# Designing a nanobody against alpha N-terminal protein methyltransferase 1

The target is alpha N-terminal protein methyltransferase 1 from Schizosaccharomyces pombe.

Target sequence: MDPEKFYSDAIDYWNGVQPTVDGMLGGLGTGRIPQTDVVGSRTFLNRLNYRIGKIENLVAADCGAGIGRVTENVLLKIASHVDLVEPVENFISTAKKQLATKPCSFINVGLQNWTPEKNRYGLIWNQWCLSHLTDEDLIAYLSRCCEAIQEKGVICVKENVSSFEDTFDPIDSSVTRCEQSLKSLFKKANLVVVAETLQHGFPEELFPVKMYALVPHSS

Starting nanobody, numbered sequentially: EVQLVESGGGVVQPGRSLRLSCAASGFTIEDYALHWVRQAPGKGLEWIGNIEIDGDTNYNPSLKSLVTISRDDSTNTLYLQMNSLRAEDTAIYYCARGPYGGLLKRKESSYWGKGTLVTVSS

All structures and outcomes here are computed predictions, and none is a laboratory measurement.

## The CDR2 and CDR3 loops

Q: The starting nanobody, the first parent sequence, has no reliably modelled position on the target and so no contacts to read. What does D54Y/R106I/K107R do?

A: This variant, with one mutation in CDR2 and two in CDR3, probably comes out behind in the prediction. Its placement is also uncertain, so no contact explains the result.

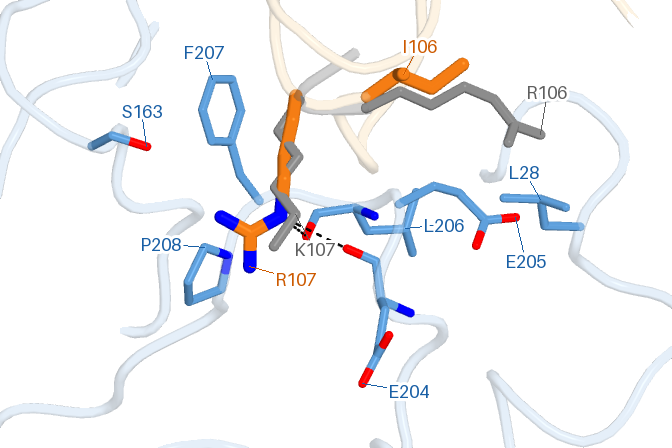
R106I and K107R near target Leu28 and Glu204 to Pro208, with old side chains in gray, new ones in orange and target residues in blue. Only one of the repeated predictions is pictured each time, with dashes for its possible hydrogen bonds; only those that persist from model to model count as bonds in the text.

Q: What about Y100I/G101L/R106L, which puts three aliphatic side chains in CDR3?

A: Predicted affinity is lower than for the parent sequence, and the nanobody still has no clear position.

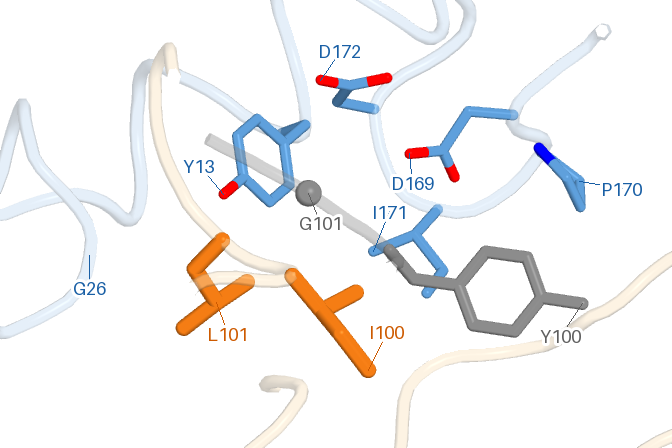
Y100I and G101L near target Tyr13, Gly26 and Asp169 to Asp172.

Q: How does N58L/L104F/R106K, spread over both loops, compare?

A: It is predicted to bind worse, again without a structure dependable enough to suggest why.

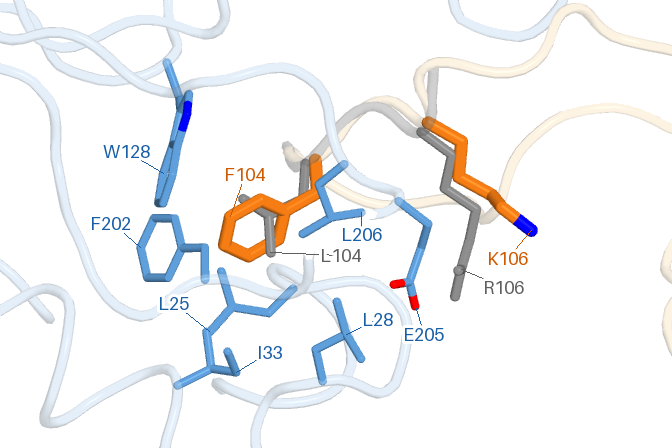
L104F and R106K near target Leu25, Trp128, Phe202, Glu205 and Leu206.

Q: What happens with P99N/G101L/R106L in CDR3?

A: This is a predicted gain, and it becomes the parent sequence. The nanobody now has a defined position, with its Leu101 against target Leu28 and its Leu106 against target Glu205. Its Asn99 only grazes target Thr167 and Asp169.

Both leucines also appear in the unfavorable Y100I/G101L/R106L, so they do not guarantee a gain. Removing proline may let the loop take a better shape, but P99N is not tested alone.

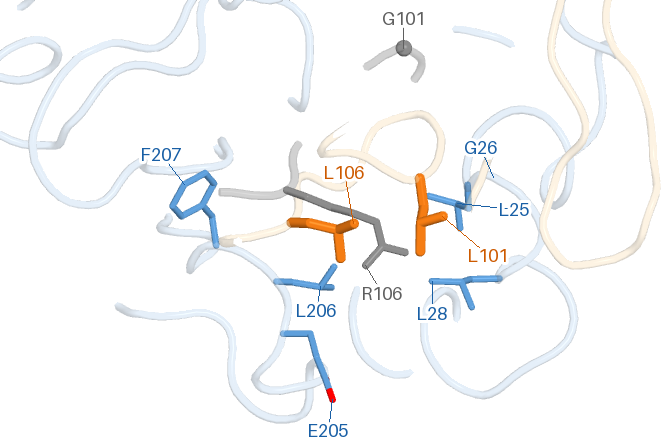
G101L and R106L, with the old binder laid onto the new pose, near target Leu25, Leu28, Glu205 and Phe207.

## CDR2 and the target's Asp22 to Leu28 stretch

Q: Binder Ile53 rests on target Gly27 and Leu28. What does I53Y do?

A: The mutation is expected to hurt. Tyr53 keeps both contacts and adds a hydrogen bond to the Gly27 backbone. Elsewhere, binder Tyr100 gains a hydrogen bond to target Tyr13, while binder Leu45 leaves target Pro170. The larger ring may shift how the nanobody sits, at a cost the added bonds do not repay.

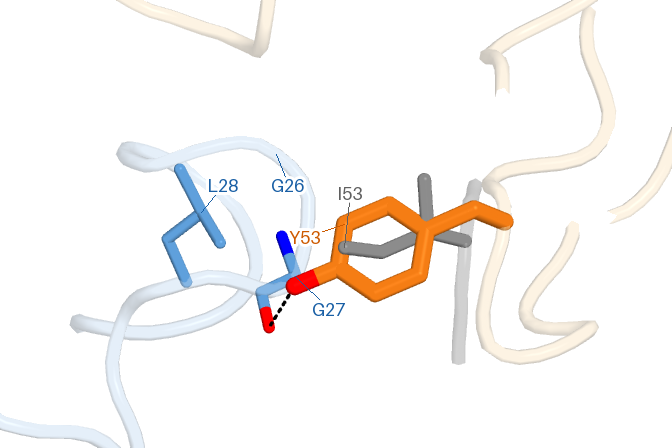
I53Y beside target Gly26, Gly27 and Leu28.

Q: Binder Glu52 touches target Gly26 and lies near target Asp22, another negative charge. How does E52Y fare?

A: It comes out ahead in the prediction and is carried forward. Tyr52 lies against target Gly23, Gly26 and Gly27 and hydrogen-bonds to the Gly23 backbone. Binder Asn50 also gains a hydrogen bond to target Tyr13, though binder Asn58 loses target Gly16. Glycines leave the backbone exposed to a flat ring, so the benefit plausibly combines better packing with relief of charge repulsion.

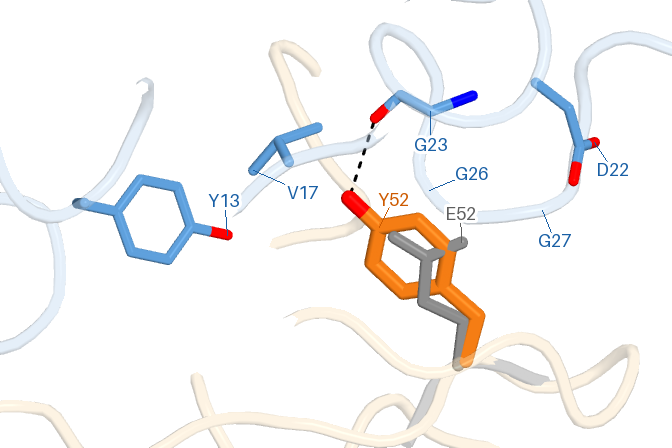
E52Y beside target Asp22, Gly23, Gly26 and Gly27.

Q: Binder Tyr52 covers those glycines, Asp54 sits near target Asp22, and Leu104 nestles among target Leu25, Trp128, Phe202 and Leu206. What follows from Y52N/D54K/L104N?

A: The result is a predicted loss. Lys54 forms a salt bridge with target Asp22 and a hydrogen bond to target Thr30. However, Asn52 hardly reaches the glycines, and Asn104 retains only Trp128 and Leu206. Losing the ring and putting a polar group in a hydrophobic pocket probably outweigh the new charge pair, though the three effects cannot be separated.

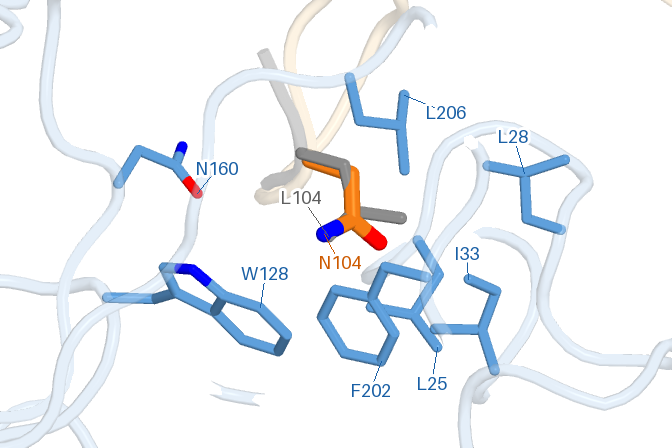
L104N among target Leu25, Trp128, Phe202 and Leu206.

## Around target Asp169, Ile171 and Asp22

Q: Binder Tyr100 hydrogen-bonds to target Tyr13 and lies against it, Asp169, Ile171 and Asp172. Binder Ser109 and Ser110 make no lasting target contact. What does Y100I/S109K/S110D bring?

A: Predicted affinity is higher, and all three mutations enter the parent sequence. Ile100 keeps the old contacts except Tyr13, Lys109 has no steady partner on the target, and Asp110 sits near the like-charged target Asp169. Binder Leu101 trades its contact with target Leu28 for a backbone hydrogen bond with Gly26, and binder Leu104 loses target Phe202. CDR3 may settle more comfortably, but the contacts do not clearly explain the gain.

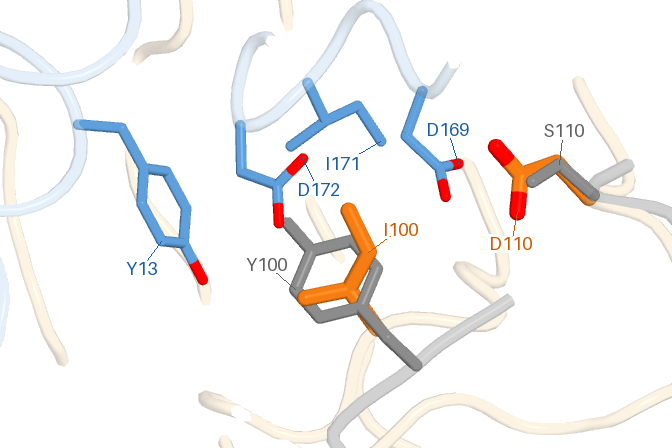
Y100I and S110D near target Tyr13, Asp169, Ile171 and Asp172.

Q: Binder Asp56 is close to target Asp22, while binder Gly98 has no steady target contact. What is the effect of D56N/G98L?

A: The variant is predicted to bind far better and becomes the parent sequence. Asn56 hydrogen-bonds to Asp22, replacing a likely repulsion. Leu98 reaches target Ile171, as binder Val37 and Leu45 now do, while binder His35 loses that contact. Binder Leu103 also gains target Leu25. Both charge relief and a fuller hydrophobic enclosure of Ile171 may contribute.

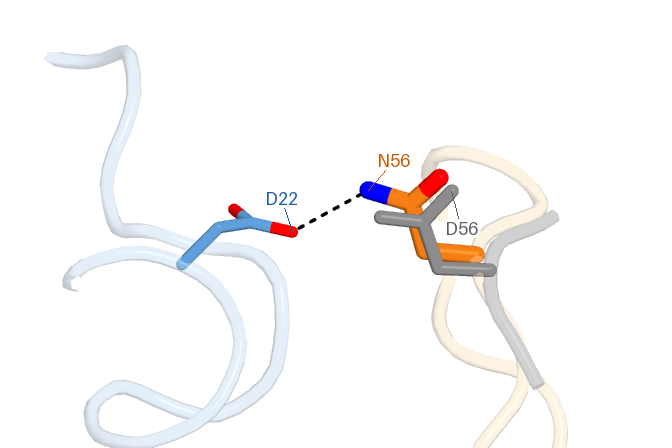
D56N beside target Asp22.

Q: Binder Asn56 bonds to target Asp22, Gly102 skims target residues including Trp14, Gly23 and Met24, and Asp110 is near target Asp169. How does N56K/G102M/D110Y turn out?

A: It falls far behind in the prediction, and the nanobody can no longer be placed reliably. Methionine may not fit where glycine passes so close to the target, although either of the other mutations could also be responsible.

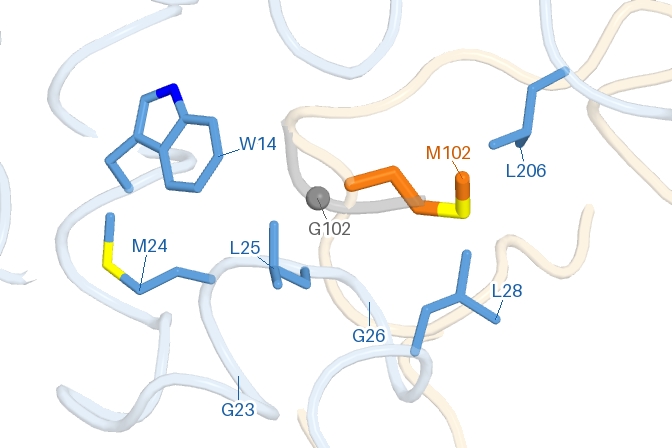
G102M near target Trp14, Gly23 to Gly26, Leu28 and Leu206.

Q: Binder Leu98 touches target Ile171. What does L98M change?

A: Predicted affinity drops. Met98 still meets Ile171, but binder Leu103 loses its packing with target Leu25, as does binder Lys107 with target Glu205. Branched leucine may brace the rest of CDR3 better than flexible methionine.

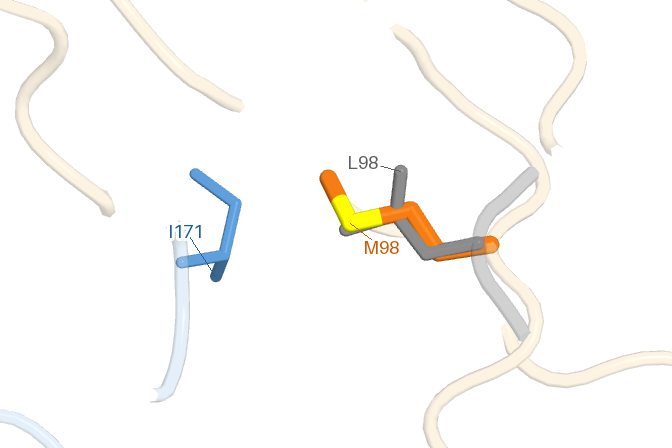
L98M beside target Ile171.

Q: Binder Asp110 and target Asp169 are neighboring negative charges. What happens with D110K?

A: Reversing the charge is expected to hurt. Lys110 makes a salt bridge with Asp169, but binder Lys105 loses its own bridge to that residue. The new lysine seems to compete for a partner that is already well used.

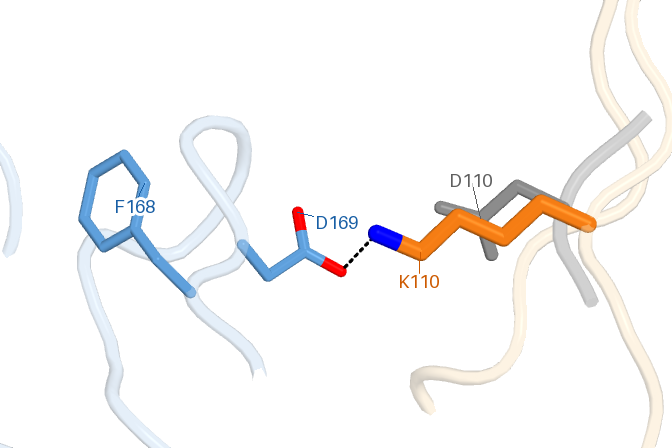
D110K beside target Phe168 and Asp169.

## The middle of CDR3 and its surroundings

Q: Binder Asp54 is near target Asp22. Binder Lys105 forms salt bridges with target Asp169 and Asp172, hydrogen-bonds to Ser174 and the Phe207 backbone, and lies against Asn160 and Phe207. What does D54N/K105R do?

A: Predicted binding is about the same, so the parent sequence stays. Arg105 reproduces the lysine's contacts, and Asn54 hydrogen-bonds to target Asp22 and the Gly27 backbone. New packing around target Leu28 may be offset by binder Leu45 leaving target Ile171 and binder Leu101 losing its backbone bond. Either positive side chain appears workable at 105.

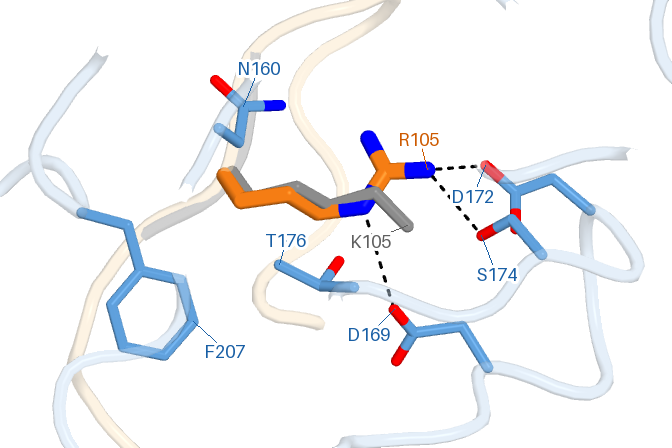
K105R among target Asn160, Asp169, Asp172, Ser174 and Phe207.

Q: Binder Asn58 touches target Val17 and bonds to the Gln18 backbone, while Lys105 pairs with target Asp169 and Asp172. How does N58F/K105I compare?

A: It brings a large predicted loss and leaves no dependable model of the complex. Isoleucine cannot balance the two aspartates, and phenylalanine lacks asparagine's hydrogen-bonding amide. Either mutation, or both, could account for the result.

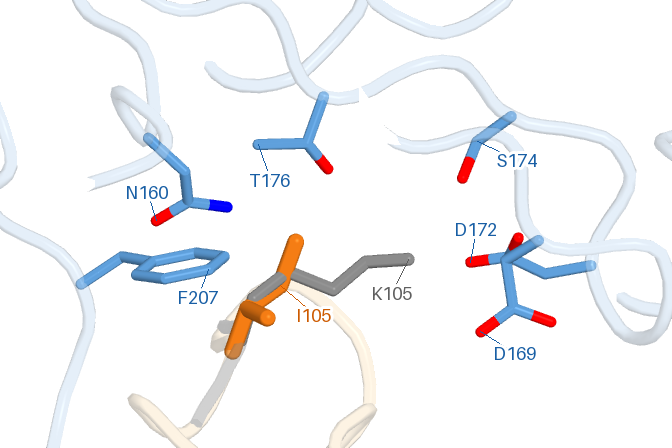
K105I among target Asn160, Asp169, Asp172, Ser174 and Phe207.

Q: Binder Leu104 sits against target Leu25, Trp128 and Leu206. What about L104R?

A: This single mutation makes predicted affinity far lower, and the nanobody loses its defined position. A long, charged side chain probably cannot be accommodated in this hydrophobic pocket. That agrees with the predicted loss for the variant carrying polar Asn104.

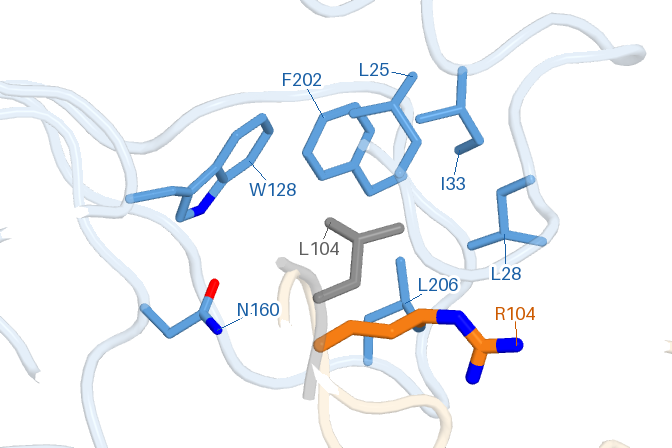
L104R among target Leu25, Leu28, Ile33, Trp128, Phe202 and Leu206.

## The whole interface

The best design is the one reached with D56N/G98L. It carries E52Y/D56N/G98L/P99N/Y100I/G101L/R106L/S109K/S110D and is predicted to bind far better than the start, with a confidently modelled interface.

Final sequence: EVQLVESGGGVVQPGRSLRLSCAASGFTIEDYALHWVRQAPGKGLEWIGNIYIDGNTNYNPSLKSLVTISRDDSTNTLYLQMNSLRAEDTAIYYCARLNILGLLKLKEKDYWGKGTLVTVSS

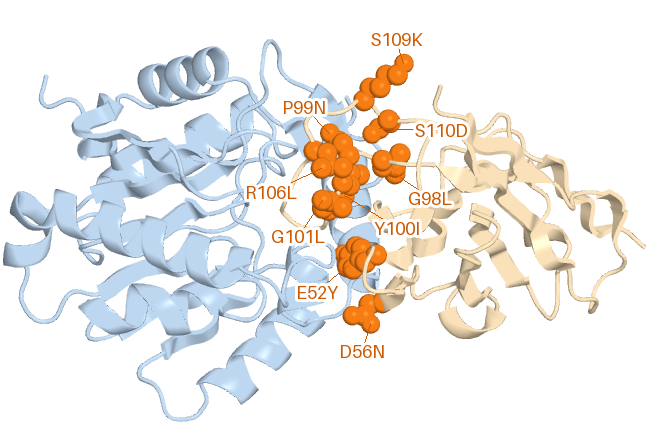
The final complex, with the target in pale blue, the binder in pale orange and side chains that differ from the start as orange spheres.

The predictions favor a CDR3 that combines hydrophobic packing with a well-placed positive charge. Binder Leu103 and Leu104 meet target Leu25 and Trp128, and lysine or arginine at 105 pairs with target Asp169 and Asp172. Binder Leu106 and Lys107 run along the target loop around Glu205. Binder Leu98 and Ile100 join framework Val37, Leu45, Trp47 and Trp112 around target Ile171.

In CDR2, they favor tyrosine at 52 over the target's glycines. Neutral hydrogen-bonding side chains appear to suit 56 and 58, although that evidence comes from combined mutations.

They argue against arginine at 104, tyrosine at 53, methionine at 98 and a competing lysine at 110. With less certainty, they also disfavor a neutral polar group at 104, bulk at 102 and loss of the charge at 105. An added hydrogen bond or salt bridge is not enough for a predicted gain, so each needs weighing against the contacts it displaces.